# A minibinder against an Actinomycetes helix-turn-helix protein

Target, a helix-turn-helix protein from Actinomycetes: MKLTDLKTSDQIVAERRRKDPEFREAWDRLAIAREIAVQVVRYRTDNDLSQRDLAERVGLKQPAVARLENAEIQPTLDTLAKLTRATGLAFAIGVAGGAVHLLPSHVADAA

Starting binder: SIKYYLSLYKKLKKEIEEAAKTGNEEGLVEIYKKLKEVIEELEKKGLQGFILYALFYELFQLVETKYREIEKQ

Predicted starting complex, target first:
């Protein structure tokens, strides 16, 4: 069996977006907050940090880290700057056509 | 629980990287099937599993990337 015999990750999400309007609305509305949240959770997990440990590193209160990791808020530019300083993460933001999105990581790394 | 899924995330990510390092295409396919099961569990949680769903979705993408890299060799 080859990987190409199975549905792709994009197909799986697209199918759920079609079947579940509540999921679709959240997935699309929270795209930036979701992508940032995932990167923060990943960083914390890869480095064996608690939310409190990360908050201390970044200069945030632990509840602010929790809200960020749950995609409950859009981070401010100041918060993004603090994240990059403390963690070495990098973000590139594109604004065009009335939308805001994260650009691929290789673009962020080049900046 | 969130601790369970974060532990599983770390384990599967390590397995993906090891399979990729050794060119183990069959191992990557098996991990991909396991990721599908995890995604289905998280779907049942609705929006309460939203960020975990997104986190595991990225592991799907990692398997796809590593598999393509092996096939190019």
């Amino acid at each position: 069996m080859k990987l190409t015999d199975l549905k792709t990750s994009d197909q799986i999400v697209a199918e759920r977006r079609r079947k579940d309007p509540e999921f679709r609305e959240a997935w699309d509305r929270l795209a930036i907050a979701r992508e940032i949240a995932v990167q923060v959770v990943r960083y914390r997990t890869d480095n064996d940090l608690s939310q409190r440990d990360l908050a201390e590193r970044v200069g945030l209160k632990q509840p602010a880290v929790a809200r960020l990791e749950n995609a409950e808020i859009q981070p401010t530019l100041d918060t993004l700057a603090k994240l990059t300083r403390a963690t070495g993460l990098a973000f590139a933001i594109g604004v065009a056509g009335g939308a805001v999105h994260l650009l691929p990581s290789h673009v962020a790394d080049a900046a | 629980s969130i601790k369970y899924y974060l532990s599983l995330y770390k384990k599967l990510k390590k397995e993906i990287e090891e399979a990729a390092k050794t060119g183990n295409e069959e191992g990557l396919v098996e991990i991909y099937k396991k990721l599908k099961e995890v995604i289905e569990e998280l779907e049942k949680k609705g929006l309460q599993g939203f960020i975990l769903y997104a986190l595991f979705y990225e592991l799907f993408q990692l398997v796809e990337t590593k598999y393509r890299e092996i096939e190019k060799q």

The site runs from the target's N-terminal residues, across a helical surface bearing Phe23 and Trp27, to the stretch from Arg34 to Asp48 and the nearby Asn70 and Ala71. The binder has three helices, with helix 3 lying along much of this surface. Nothing here is measured in the laboratory: structures and binding effects are computed predictions.

Each step modifies the baseline, the best design so far, and is compared with it.

## Around target Arg16, Asp10 and Val38

Step 1 is L6K+K33H+E43L. In the binder, Leu6 on helix 1 grazes target Val41, Arg44 and Thr45, while Lys33 and Glu43 on helix 2 rest against target Met1 and Arg16, respectively. Predicted affinity falls sharply, so the changes are dropped. The new Lys6 finds no stable partner, His33 moves to target Leu6, and Leu43 meets target Phe23. Binder Tyr9 and Tyr53 lose target Arg42 and Arg16. Removing an acid beside an arginine may contribute, but the three effects cannot be separated.

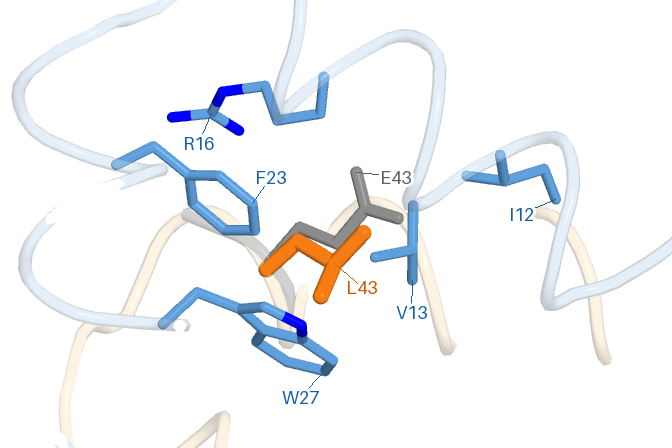
E43L near target Arg16 and Phe23, with the old binder laid onto the new pose, the old side chain gray, the new one orange and target residues blue. Throughout, dashed lines are the polar contacts of just the one model drawn; only those that persist from model to model count as bonds in the text.

Step 2 is Q61E, on helix 3, where the glutamine brushes target Ser9 and Asp10. Introduced into the baseline, it produces a large predicted loss in binding and is discarded. Glu61 puts a negative charge close to target Asp10, and binder Ile51 loses target Arg34. Since glutamine and glutamate are nearly the same shape, repulsion is the likely cause.

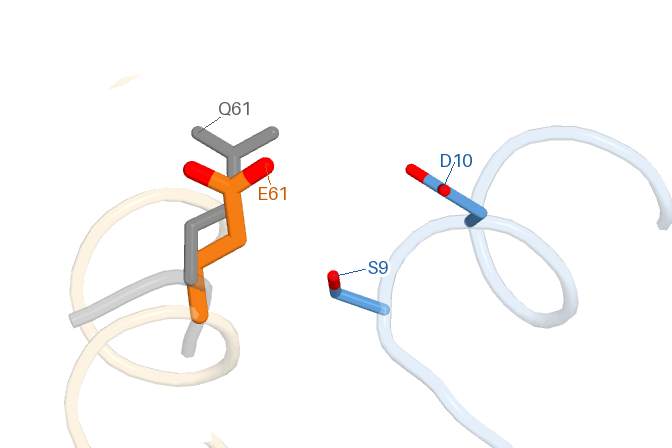
Q61E beside target Ser9 and Asp10.

Step 3 is E43K, replacing the glutamate that lies against target Arg16. The modeled complex suggests much looser binding, and Glu43 stays. The lysine still lies against Arg16, so the contact survives, but it probably turns a favorable pairing of charges into an unfavorable one.

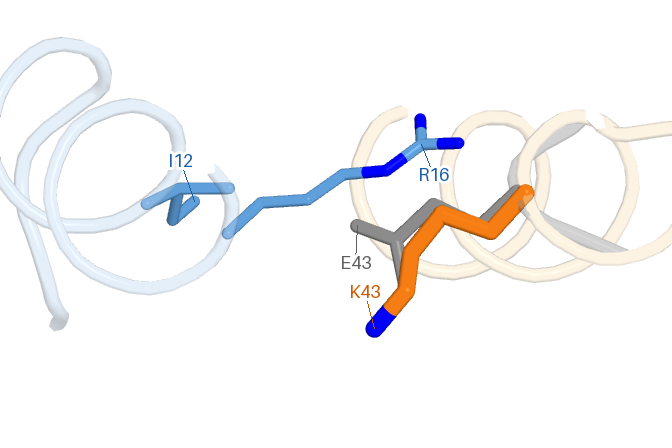
E43K with target Ile12 and Arg16.

Step 4 is K33I+L47K+E58M. Binder Lys33 touches target Met1. On helix 3, Leu47 touches target Glu22, and Glu58 meets target Val38 and forms a salt bridge with Arg42. This variant is expected to bind far worse and is set aside. Ile33 and Lys47 make only glancing contact, and Met58 reaches both of its predecessor's partners but cannot form the bridge. Binder Ile51 also loses target Arg34 and Ala37. The missing bridge is a plausible cost, though it is not tested alone.

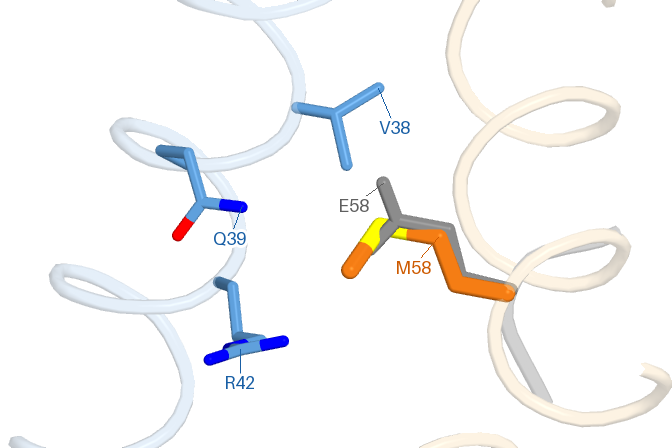
E58M with target Val38, Gln39 and Arg42.

## The N-terminal segment, Arg42 and the Asn70 patch

Step 5 is Y9I+Y32F+L55M. Binder Tyr9, on helix 1, leans on target Arg42. Tyr32, on helix 2, covers target Leu3 and Leu6 and hydrogen-bonds to the backbone of Lys7 and Ser9, while Leu55, on helix 3, skims target Val38, Val41 and Arg42. Predicted affinity worsens, and the baseline stands. Ile9 has no lasting contact, Phe32 keeps the packing without the hydrogen bonds, and Met55 settles more firmly on its neighbors. Binder Ile51 again loses target Arg34 and Ala37. The added packing apparently fails to repay these losses.

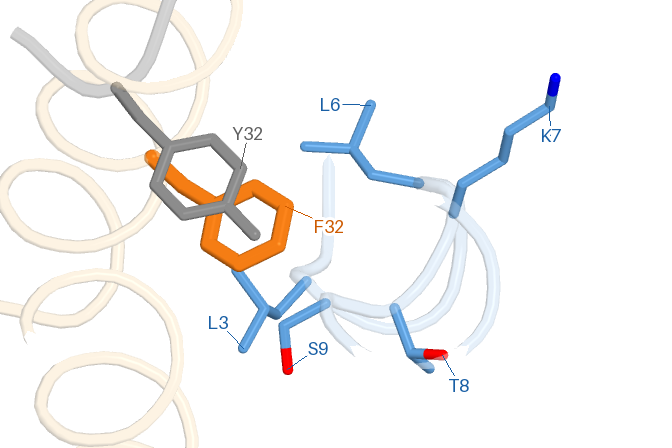
Y32F against target Leu3, Leu6, Lys7, Thr8 and Ser9.

Step 6 is K13P, on helix 1, where the lysine forms a salt bridge with target Asp46 while sitting near the like-charged Arg42. The change produces a computed loss in binding and is not kept. Pro13 makes no steady contact, binder Lys10 leaves target Thr45, and Ile51 leaves target Arg34 and Ala37. Proline removes the bridge and may also distort the helix, since it cannot donate a backbone hydrogen bond.

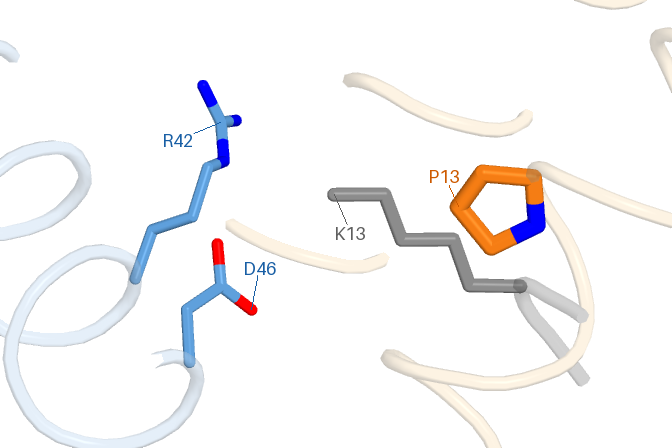
K13P near target Arg42 and Asp46.

Step 7 is I51M, on helix 3, where the isoleucine nestles among target Arg34, Ala37, Asn70 and Ala71. The model suggests that binding loosens greatly, so the baseline keeps Ile51. Met51 holds only Asn70, and binder Tyr9 comes away from target Arg42. In this background, the flexible methionine seems to seat poorly.

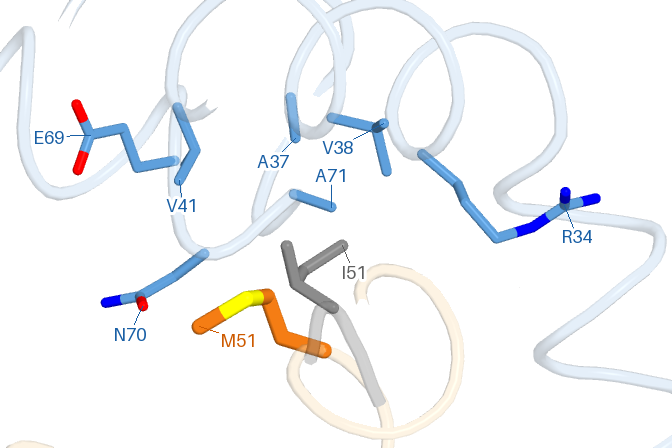
I51M among target Arg34, Ala37, Asn70 and Ala71.

Step 8 is E64M, on helix 3. The glutamate touches target Leu3 and hydrogen-bonds to both the side chain and the backbone of Ser9. The variant is predicted to bind worse and is dropped. Met64 retains only Leu3, and binder Tyr32 loses its own bond to the Ser9 backbone. This part of the target probably needs a hydrogen-bond acceptor, a role methionine fills poorly.

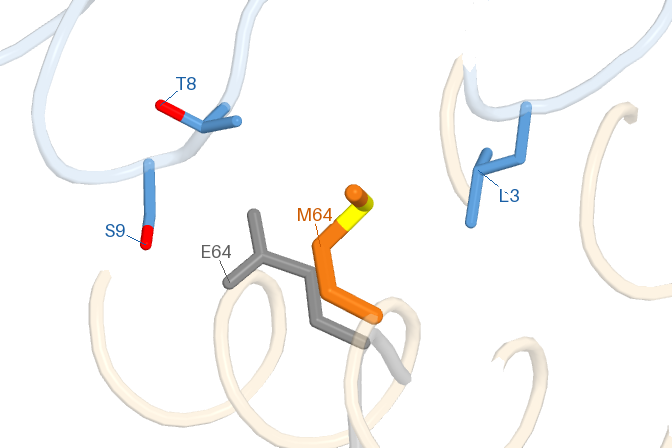
E64M with target Leu3, Thr8 and Ser9.

## Helix 1 against target Val41 and Thr45

Step 9 is L6D, at the binder leucine that lightly touches target Val41, Arg44 and Thr45. Predicted affinity drops steeply, and the change is discarded. Asp6 contacts Thr45 but forms no salt bridge with Arg44. Possible costs are an unpaired charge near a nonpolar surface and poorer packing within the binder.

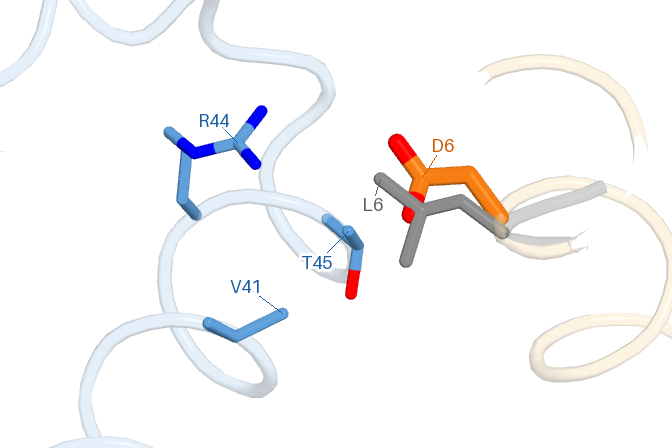
L6D near target Val41, Arg44 and Thr45.

Step 10 is L6F, replacing the same lightly engaged leucine. It produces a predicted loss in binding, smaller than with aspartate, and Leu6 stays. Phe6 does rest on target Val41, so the contacts do not explain the loss. Together, the substitutions suggest that both size and nonpolar character matter here.

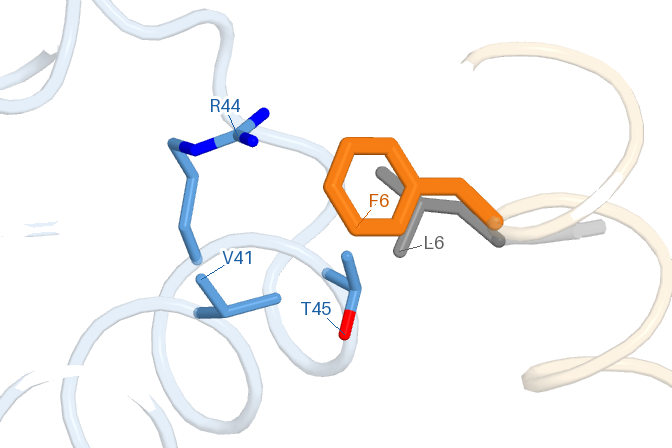
L6F near target Val41, Arg44 and Thr45.

Step 11 is Y9I alone, removing the binder ring that lies on target Arg42. The modeled complex points to much looser binding, and Tyr9 is retained. Ile9 has no consistent partner, and binder Ile51 shifts from target Arg34 and Asn70 toward Val38. The shorter side chain probably cannot reach the arginine. The loss exceeds that of step 5, so the other changes there may have partly compensated.

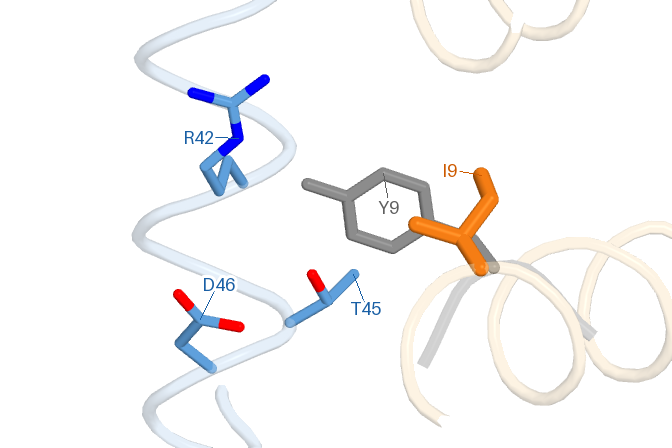
Y9I with target Arg42, Thr45 and Asp46.

## Target Leu3, Asp46 and the surface facing helix 3

Step 12 is V63A, on helix 3, where the valine touches target Leu3. The variant is expected to bind about the same, and the baseline is unchanged. Ala63 no longer holds Leu3, but binder Val29, Tyr32, Glu64 and Tyr67 also surround that residue, which may make the valine dispensable.

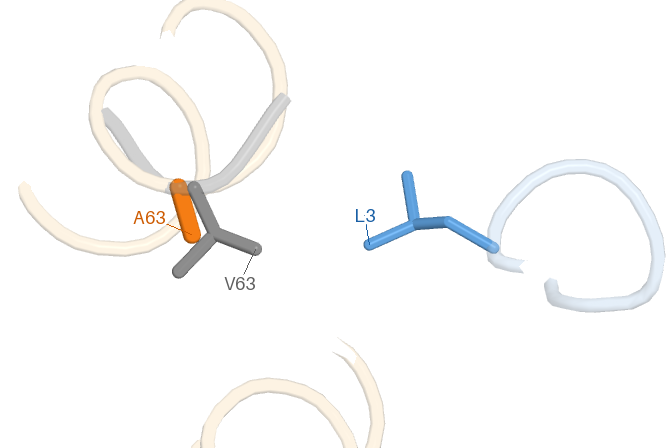
V63A beside target Leu3.

Step 13 is K13R, at the binder lysine that pairs with target Asp46 near Arg42. Predicted affinity improves, and this design becomes the baseline. Arg13 keeps the salt bridge and now also lies against Arg42. Flat guanidinium groups can stack despite their like charges, which may explain the added contact and the gain.

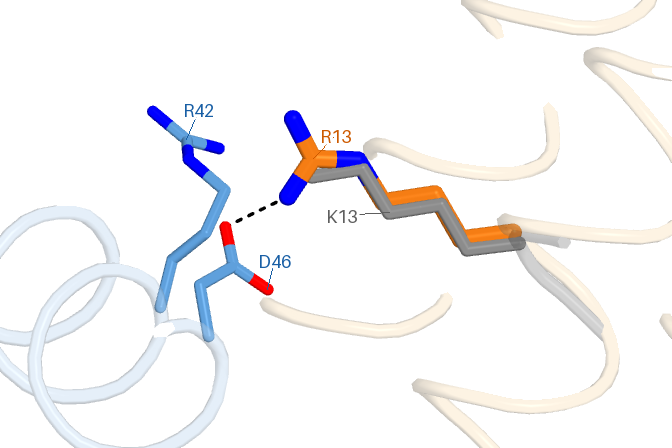
K13R with target Arg42 and Asp46.

Step 14 is I51M again, now alongside Arg13, with the isoleucine still contacting target Arg34, Ala37, Asn70 and Ala71. It produces no net change in predicted binding and is not adopted. Met51 keeps all of these except Ala37. The backbone of binder Gly46 gains a hydrogen bond to target Arg16, while Glu43 loses a salt bridge to target Lys19. The contrast with step 7 suggests that methionine's fit depends on the rest of the interface.

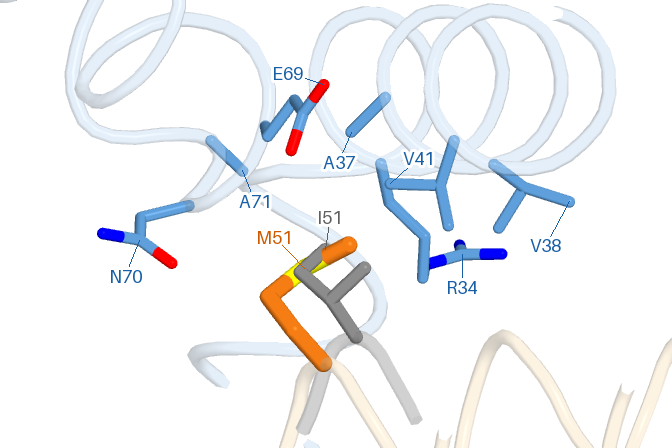
I51M with target Arg34, Ala37, Asn70 and Ala71.

Step 15 is Y32Q+I51M+E58D. Binder Tyr32 covers target Leu3 and Leu6 and bonds to the nearby backbone, Ile51 sits between target Arg34 and Ala71, and Glu58 touches target Val38 and pairs with Arg42. The model suggests tighter binding, and all three changes enter the baseline. Gln32 keeps both leucines without the hydrogen bonds, Met51 contacts target Ala37, Asn70 and Ala71, and Asp58 preserves both the Val38 contact and the bridge.

Elsewhere, binder Leu55, Phe60 and Glu64 gain packing on target Val38, Thr8 and Ser9, respectively, while Tyr9 loses target Arg42 and Tyr57 loses its hydrogen bond to target Asp10. Helix 3 may be seating more closely. I51M alone is neutral on this baseline, but no single change can be credited.

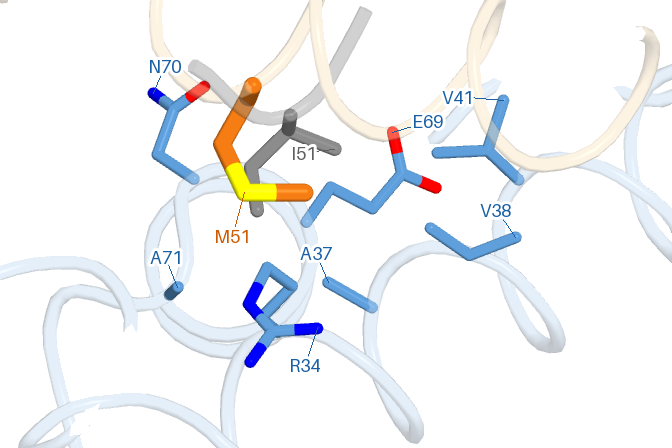
I51M near target Ala37, Val38, Asn70 and Ala71.

Step 16 is K36D+G46A+F50L. Binder Lys36, on helix 2, grazes target Lys7, and Gly46, in a loop, grazes target Arg16. Phe50, on helix 3, lies among target Phe23, Ala26, Trp27, Leu30 and Arg34. This variant is predicted to bind far worse and is discarded. Asp36 only brushes target Ile12, Ala46 has no stable contact, and Leu50 misses Arg34. Binder Leu47, Met51 and Phe60 also lose packing. A less well filled pocket or a strained loop could be responsible, but neither is isolated.

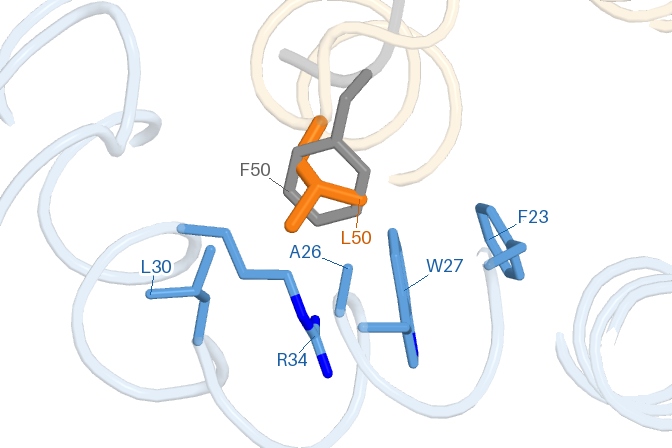
F50L among target Phe23, Ala26, Trp27, Leu30 and Arg34.

## The resulting interface

The best design is that of step 15, carrying K13R+Y32Q+I51M+E58D. It is predicted to bind far better than the start, with a confidently modeled interface.

Its sequence: SIKYYLSLYKKLRKEIEEAAKTGNEEGLVEIQKKLKEVIEELEKKGLQGFMLYALFYDLFQLVETKYREIEKQ

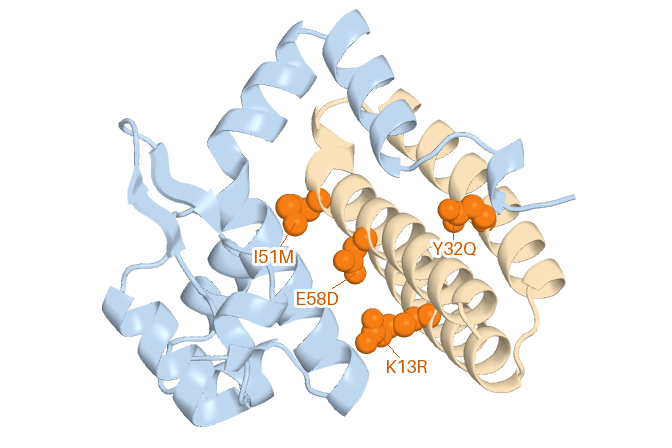
The whole complex, with the target pale blue, the binder pale orange and side chains that differ from the start as orange spheres.

The predictions favor a nonpolar helix 3 face. Binder Phe50, Tyr53, Ala54 and Tyr57 gather around target Trp27, Leu55 covers target Val38 and Val41, and Met51 occupies the Asn70 patch, though methionine suits only some backgrounds. Much of this core is inferred from contacts and is not tested singly.

Around it, the models favor complementary polar groups on the binder: arginine at 13 for target Asp46 and Arg42, an acid at 43 for target Arg16 and Lys19, an acid at 58 for target Arg42, and glutamate at 64 for target Ser9. Binder Val29, Gln32 and Tyr67 enclose target Leu3, while position 63 tolerates alanine. Leucine at 6 and tyrosine at 9 are preferred over the alternatives tried, although Tyr9 no longer packs on the target in the best design.

The predictions argue against an acid at binder position 61 beside target Asp10, lysine at 43 beside target Arg16, proline at 13, and trading the hydrogen bonds of Glu64 for nonpolar contact.